Target, a DUF1993 domain-containing protein from Pseudomonas: MSVYSVTIPCFAQMLRSLSSLLSKGETCARERGYDSQILLEARLAPDMHNLARQVQYACTQAQEAVQRLTQQPLQSLAPPENLAAAKALIERTLAVLASVDRAQVDEGAERQIAIALPNGITFDMTGSEYAVNWVTPQFYFHLVTAYNILRHNGVPLGKADYVQHMFAYQRQ

Starting design, a 72-residue minibinder: MSEEKEELIKELRRIRRLMVKNTKWFRKKMRKKIESGESSEEELEKDFKEFLLQMGRFASRFRRYAAMLAAQ

Predicted starting complex, target first:
């Protein structure tokens, strides 16, 4: 299995969906007469990260997949200050995903990767283990949480909005 | 005031604001639809049911966070 095929294009398609979800949130806020900052600062629970941070972390995971699998330095991302900045961050992340090809990413499959947590715990894994067991669950956790924050706060979303790319497979 | 208590208060304010804004919006939307005559009775009932479900979700979350705040 290609590490590229289960990360890069998958993350790209889901980030495009996330950008569309944010646009629906912006439209919802405008139509209902509230500041879209309410959505950006909203969270599912008091001890969970808000929408701005969920977008930041989804983009961070996608960007780090490129950086780690192709031996580039890790670069931090700042949380977006508004929905326009959130969509701009997604666009920059899509450009990062587009900057690598299959061969570059797949060369990282057997490479040793260290995941260092702020609490001092470090996980050592191959690029293949990282792709399947770390970055993919982390990316989708933040993606799904962003969807849920928007829907939980009244944005008219359904599962079709989350998987809009599935219409490419629609039986004719 | 603890960081957790401050965040709960912020969330309660956000929920209140969303409930007020969505209620005002929905009232205006329904008035326009009824006056125009463009919507069937079934469509109006569906809209109202969806609005009530969303307000119920806001109210449930508000009650939970208010209870958490009171326990501190």

The site on the target comprised a helical stretch bearing Arg32, Ile38 and Glu41, loop residues including Tyr34 and Ala42 to Pro46, and a separate patch from Arg151 to Gly154. All structures and binding effects described here come from computation alone, with nothing measured.

In the binder's first helix, Glu7 and Glu11 formed salt bridges with target Arg43, and Arg14 paired with Glu41. Binder Leu18 rested against target Tyr34, Ile38 and Asn153, while binder Asn22 and Trp25 met Arg32. In the second helix, Gln54, Phe58 and Arg61 faced the target's His152 to Gly154, and Tyr65 and Met68 lay against its Pro46. This design was the initial lead.

## Variant 1: positions 7, 14, 18 and 61

With glutamate 7 to tyrosine, arginine 14 to tyrosine, leucine 18 to isoleucine and arginine 61 to glutamine, the binder was predicted to bind less strongly than the current lead. It could not be placed reliably on the target, so its contacts were unknown. The tyrosines removed the charges that had paired with target Arg43 and Glu41, a possible cost.

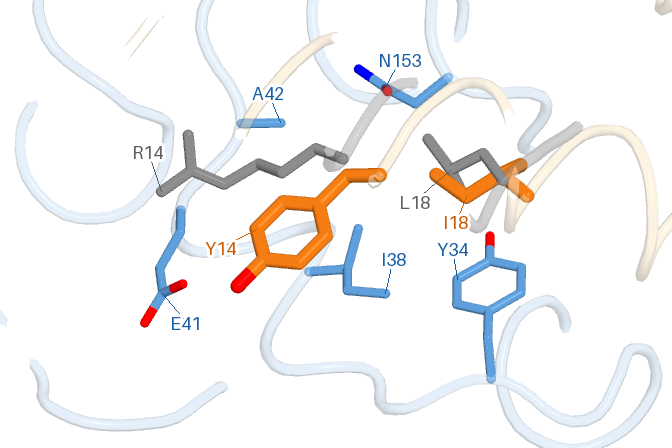
Arginine 14 to tyrosine and leucine 18 to isoleucine near target Tyr34, Ile38 and Glu41, with old side chains gray, new ones orange and target residues blue. Here and below, any dashes link polar atoms that lie close in one sampled model; the text follows the consensus of the predictions, so the two can differ.

## Variant 2: positions 11, 61 and 68

Combining glutamate 11 to glutamine, arginine 61 to asparagine and methionine 68 to alanine gave a complex predicted to be far tighter. Binder Gln11 traded the salt bridge with target Arg43 for a hydrogen bond to the Glu41 backbone. Asn61 only grazed the target, giving up the arginine's hydrogen bonds to His152 and Asn153, and Ala68 still touched Pro46.

Elsewhere, binder Arg14 lost its salt bridge but reached target Ile38 and escaped the like charge of Arg43, while binder Arg57 and Arg64 met His152 and Pro46, respectively. Shorter side chains may have let the helices settle better, though no mutation could be credited alone. This variant became the lead.

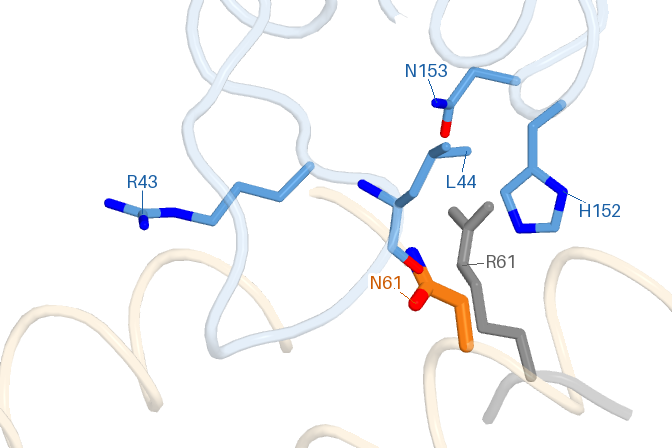
Arginine 61 to asparagine beside target Arg43, Leu44, His152 and Asn153.

## Variant 3: position 64

After arginine 64 to glutamine, predicted binding improved. Both side chains lay against target Pro46, which offers a positive charge no partner. Binder Arg14 regained its salt bridge with target Glu41 and binder Asn61 hydrogen-bonded to His152, although Ala68 left Pro46. A smaller, neutral residue may have eased the fit nearby. The mutation was carried forward.

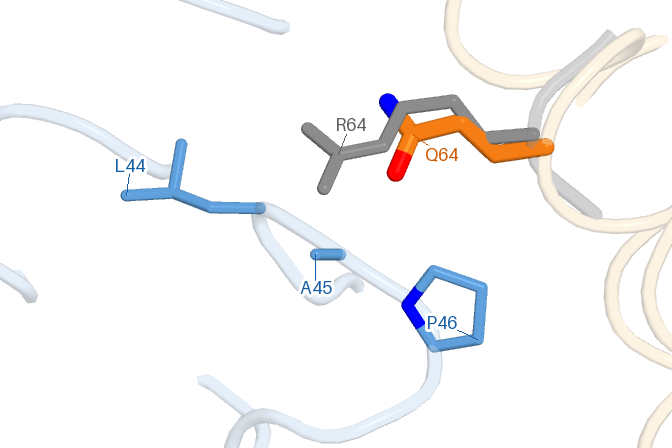
Arginine 64 to glutamine beside target Leu44, Ala45 and Pro46.

## Variant 4: positions 11, 18, 54 and 61

The variant with glutamine 11 to glutamate, leucine 18 to glutamine, glutamine 54 to asparagine and asparagine 61 to serine seemed, by prediction, to bind far less strongly. No dependable complex emerged. Binder Gln18 brought a polar amide to a position facing target Tyr34 and Ile38, and Asn54 may have been too short for the lead's hydrogen bonds to the target backbone at His152 and Gly154.

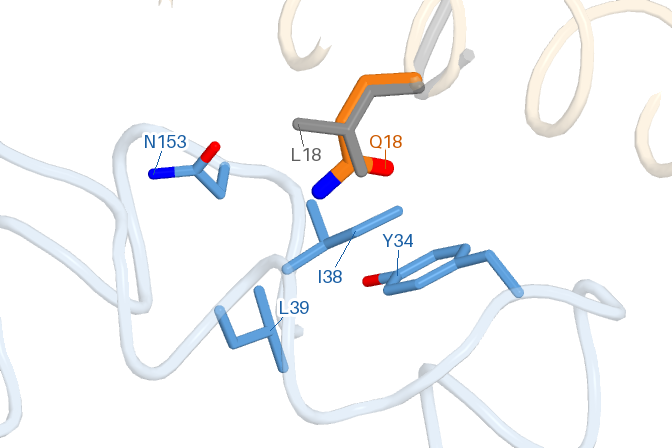
Leucine 18 to glutamine near target Tyr34, Ile38 and Leu39.

## Variant 5: positions 14, 18, 22 and 58

With arginine 14 to methionine, leucine 18 to phenylalanine, asparagine 22 to aspartate and phenylalanine 58 to tyrosine, the modelled complex was much weaker than the lead's. Binder Met14 lost the salt bridge to target Glu41, though binder Lys10 supplied one. Phe18 spread onto the target's Leu39, Ala42 and Asn153, Asp22 paired with its Arg32, and Tyr58 hydrogen-bonded to its Asn153 backbone. These contacts did not explain the loss: a busier interface need not be a better one.

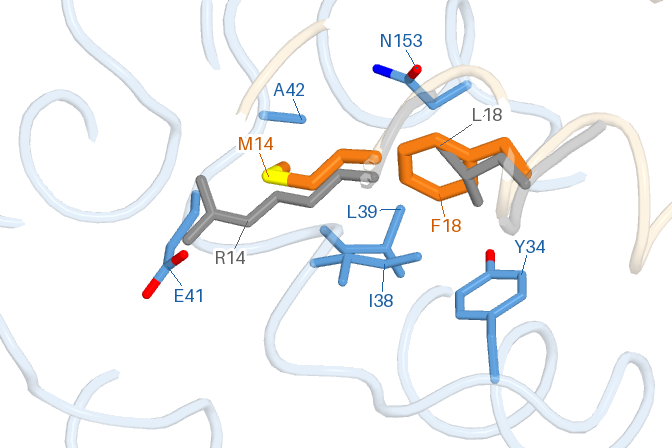
Leucine 18 to phenylalanine and arginine 14 to methionine near target Tyr34, Ile38, Glu41 and Ala42.

## Variant 6: positions 11, 18 and 61

After glutamine 11 to isoleucine, leucine 18 to tyrosine and asparagine 61 to glutamine, computed binding deteriorated sharply. The binder's placement was uncertain. Its Ile11 side chain could not hydrogen-bond to the target's Glu41 backbone as glutamine had, and Tyr18 may have been too bulky beside target Tyr34 and Ile38.

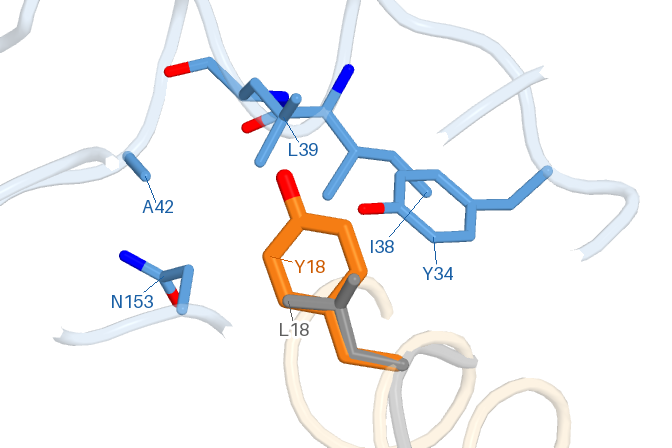
Leucine 18 to tyrosine near target Tyr34 and Ile38, with the variant laid onto the earlier design's pose.

## Variant 7: positions 18, 21 and 58

A binder carrying leucine 18 to arginine, lysine 21 to glutamine and phenylalanine 58 to tyrosine was expected to bind far less strongly. It had no trustworthy position on the target. In the lead, Lys21 had hydrogen-bonded to the target's Gly33 backbone and Phe58 had touched its Asn153. A charge replacing Leu18 at a largely nonpolar contact was one plausible liability.

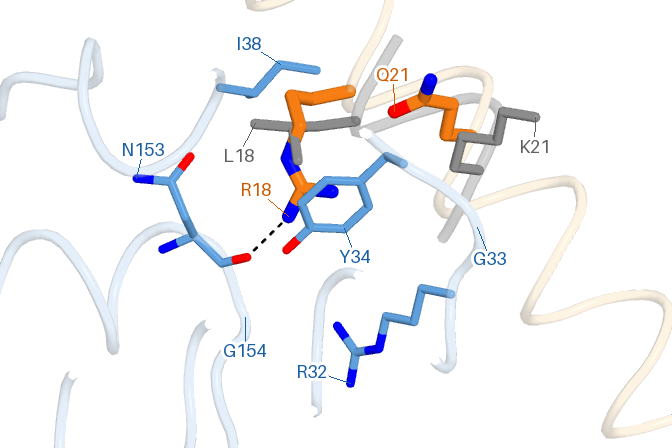
Leucine 18 to arginine and lysine 21 to glutamine near target Gly33, Tyr34 and Ile38.

## Variant 8: positions 14, 54 and 65

Together, arginine 14 to glutamate, glutamine 54 to glutamate and tyrosine 65 to leucine made the predicted complex much less tight. Its geometry was unresolved, but binder Glu14 might have repelled target Glu41, the arginine's former partner. Glu54 could no longer donate hydrogen bonds to the target backbone, and Leu65 removed the ring that had rested on target Pro46.

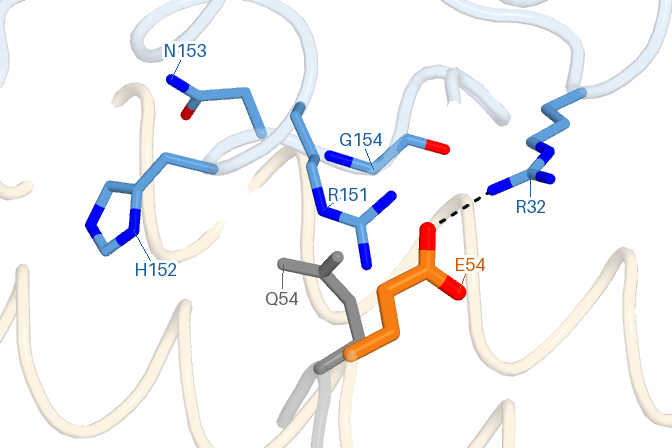
Glutamine 54 to glutamate near target His152, Asn153 and Gly154.

## Variant 9: position 61

After asparagine 61 to aspartate, predicted binding remained comparable. Binder Asp61 kept the hydrogen bond to target His152 and also nestled against it, while binder Arg57 gained a hydrogen bond to that residue's backbone. The two similarly sized side chains apparently served equally well, and the lead kept its asparagine.

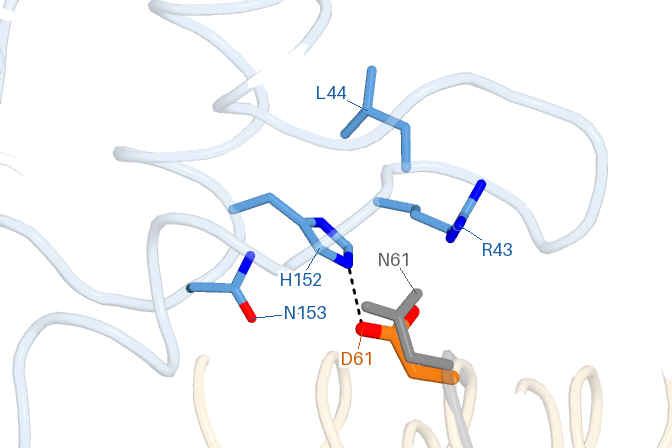
Asparagine 61 to aspartate beside target Arg43, Leu44 and His152.

## Variant 10: positions 18, 22 and 25

With leucine 18 to glutamate, asparagine 22 to tyrosine and tryptophan 25 to tyrosine, the binder appeared in the predictions to bind far less strongly. No reliable arrangement was found. Glu18 may have been ill suited to target Tyr34 and Ile38, and the tyrosines replaced both the amide that had hydrogen-bonded to target Arg32 and the broad ring that had covered it.

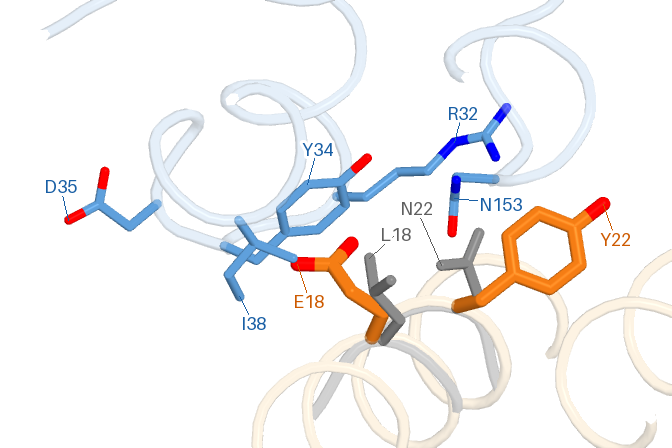
Leucine 18 to glutamate and asparagine 22 to tyrosine near target Arg32, Tyr34 and Ile38, with the variant laid onto the earlier design's pose.

## Variant 11: position 57

The complex with the arginine 57 to isoleucine variant was predicted to be far less tight. Isoleucine still touched target His152, but binder Gln54 lost both its hydrogen bond and its close contact with target Gly154. Added contacts at the other end, with the target's Arg43, Ala45 and Pro46, did not compensate. The short, branched side chain may have shifted how the second helix sat.

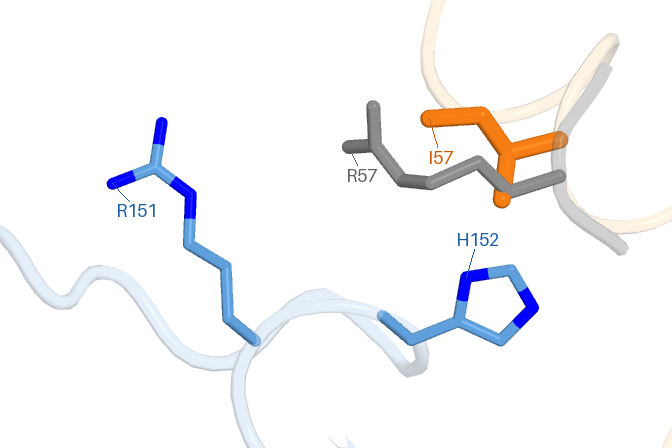
Arginine 57 to isoleucine beside target Arg151 and His152.

## Variant 12: positions 14, 54, 64 and 65

After arginine 14 to lysine, glutamine 54 to asparagine, glutamine 64 to methionine and tyrosine 65 to valine, modelled binding fell steeply. The complex was too uncertain to read contacts from. Lysine preserved the charge that had faced target Glu41, but Asn54 and Val65 may have fallen short of target Gly154 and Pro46, respectively.

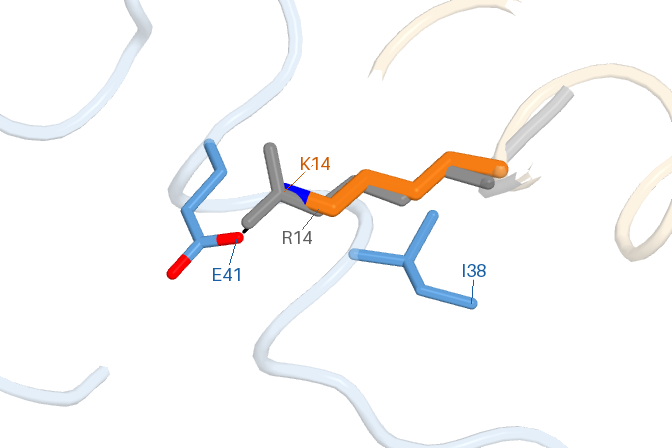
Arginine 14 to lysine beside target Ile38 and Glu41.

## Variant 13: positions 7, 14, 54 and 58

The variant combining glutamate 7 to glutamine, arginine 14 to lysine, glutamine 54 to glutamate and phenylalanine 58 to arginine was expected to bind much less strongly. It could not be positioned with confidence. Binder Glu7 had only brushed target Arg43, so suspicion fell more on the other mutations, including the charges introduced opposite target Asn153 and Gly154.

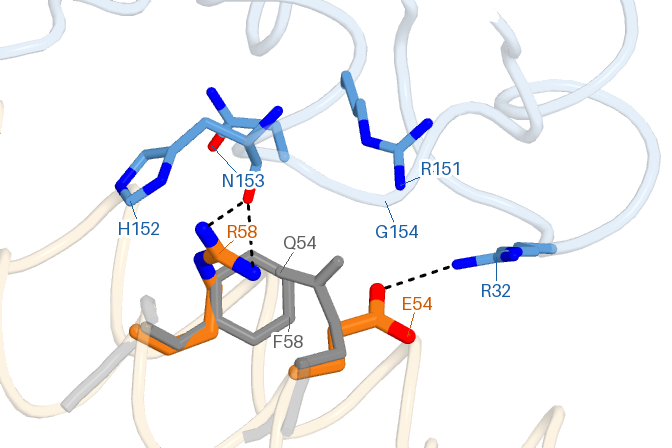
Glutamine 54 to glutamate and phenylalanine 58 to arginine near target His152, Asn153 and Gly154.

## Variant 14: positions 14, 25, 57 and 58

With arginine 14 to serine, tryptophan 25 to leucine, arginine 57 to glutamine and phenylalanine 58 to tyrosine, the computed complex was far weaker. Its structure remained doubtful. Smaller side chains replaced those that had touched the target's Ile38, Glu41, Arg32 and His152, which may have loosened both helices at once.

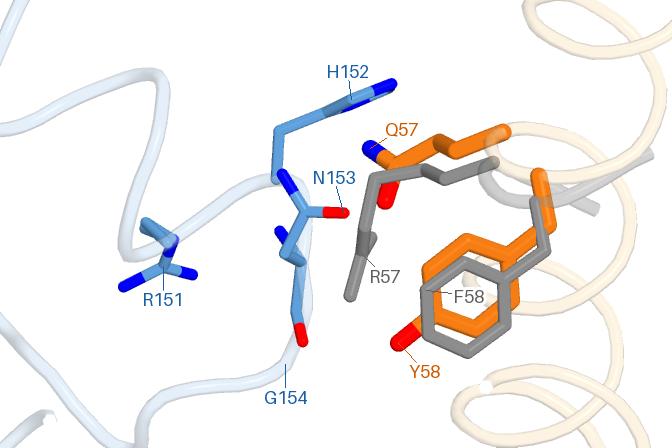
Phenylalanine 58 to tyrosine and arginine 57 to glutamine near target Arg151, His152 and Asn153.

## Variant 15: position 65

After tyrosine 65 to isoleucine, predicted binding deteriorated greatly. The tyrosine had lain against target Pro46, whereas isoleucine hardly reached it, and binder Gln11 lost its hydrogen bond to the target's Glu41 backbone. Aromatic rings stack well on proline, and this isolated mutation suggested that a shorter aliphatic side chain was no substitute.

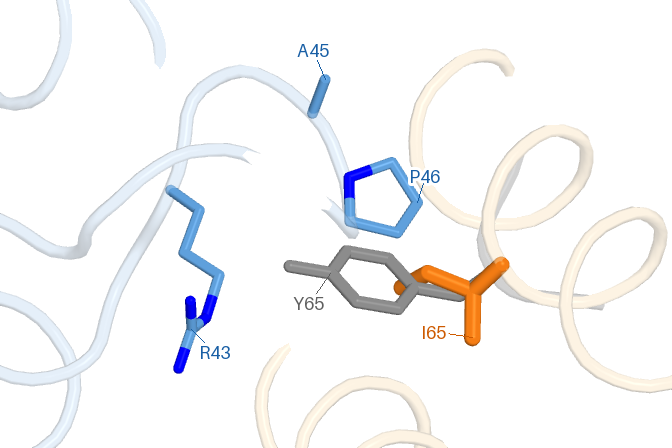
Tyrosine 65 to isoleucine beside target Arg43, Ala45 and Pro46.

## Variant 16: positions 7, 25, 58 and 61

With glutamate 7 to aspartate, tryptophan 25 to phenylalanine, phenylalanine 58 to arginine and asparagine 61 to tyrosine, the binder was predicted to bind far less strongly. No credible placement emerged. Binder Tyr61 may have crowded target His152, where a short side chain had fitted, and Phe25 offered target Arg32 a smaller ring.

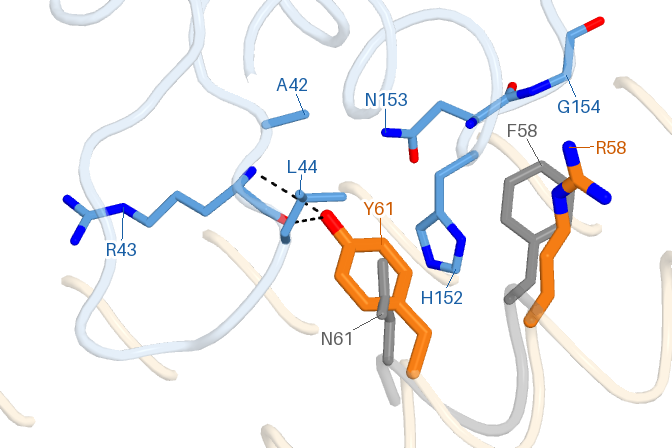
Asparagine 61 to tyrosine and phenylalanine 58 to arginine near target Leu44, His152 and Asn153.

## Variant 17: positions 7, 11, 21 and 61

Combining glutamate 7 to glutamine, glutamine 11 to aspartate, lysine 21 to alanine and asparagine 61 to aspartate gave a complex predicted to be tighter than the current lead's. Binder Gln7 remained marginal, while Asp11 exchanged the hydrogen bond to the target's Glu41 backbone for a salt bridge with Arg43. Ala21 let go of target Gly33 but still touched Tyr34, and Asp61 held His152. Binder Tyr65 gained a hydrogen bond to the target's Arg43 backbone, although Arg14 lost its salt bridge.

Since Asp61 alone had made little difference, the gain probably involved the other mutations, without any one being isolated. All four were kept.

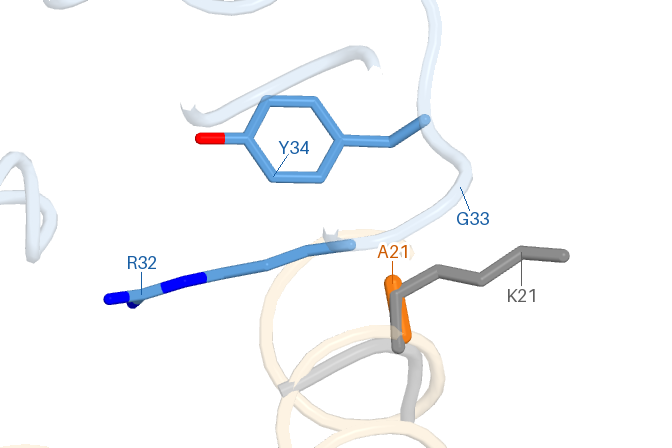
Lysine 21 to alanine near target Arg32, Gly33 and Tyr34.

## What the target wants

Variant 17 was the best design overall, with a confidently modelled interface and far stronger predicted binding than the start. It carried Gln7, Asp11, Ala21, Asp61, Gln64 and Ala68.

Final design: MSEEKEQLIKDLRRIRRLMVANTKWFRKKMRKKIESGESSEEELEKDFKEFLLQMGRFASDFRQYAAALAAQ

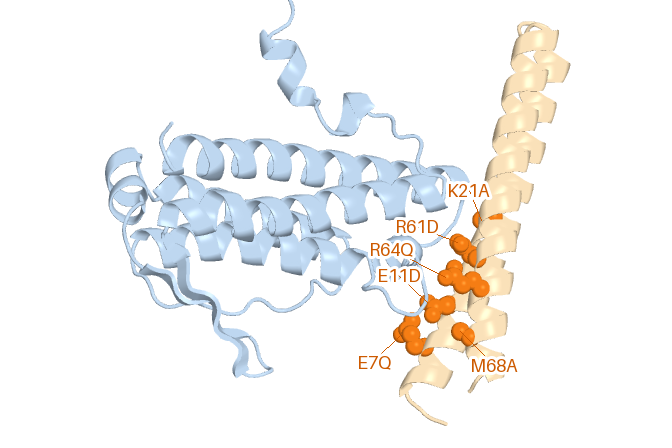
The whole final complex, with the target pale blue, the binder pale orange and side chains that differ from the start as orange spheres.

Single mutations gave the clearest guidance, all on the binder's second helix. The predictions favored an aromatic Tyr65 against target Pro46, neutral glutamine over arginine at binder position 64, and the long Arg57 against target His152. Isoleucine was costly at both 57 and 65. At binder position 61, short asparagine or aspartate hydrogen-bonded to target His152 with similar results.

Evidence elsewhere came from combined mutations and was less certain. The predictions favored keeping the binder's Leu18 against target Tyr34 and Ile38, Arg14 across Ile38 and Glu41, Asn22 and Trp25 at Arg32, Gln54 at the His152 and Gly154 backbone, and Phe58 against Asn153. Every variant altering any of these fared worse. Aspartate at binder position 11 complemented target Arg43, and alanine sufficed at 21 and 68. On these predictions, a binder should avoid charged, polar or aromatic replacements for Leu18, long or bulky side chains at 61, and losing the hydrogen-bond donor at 54.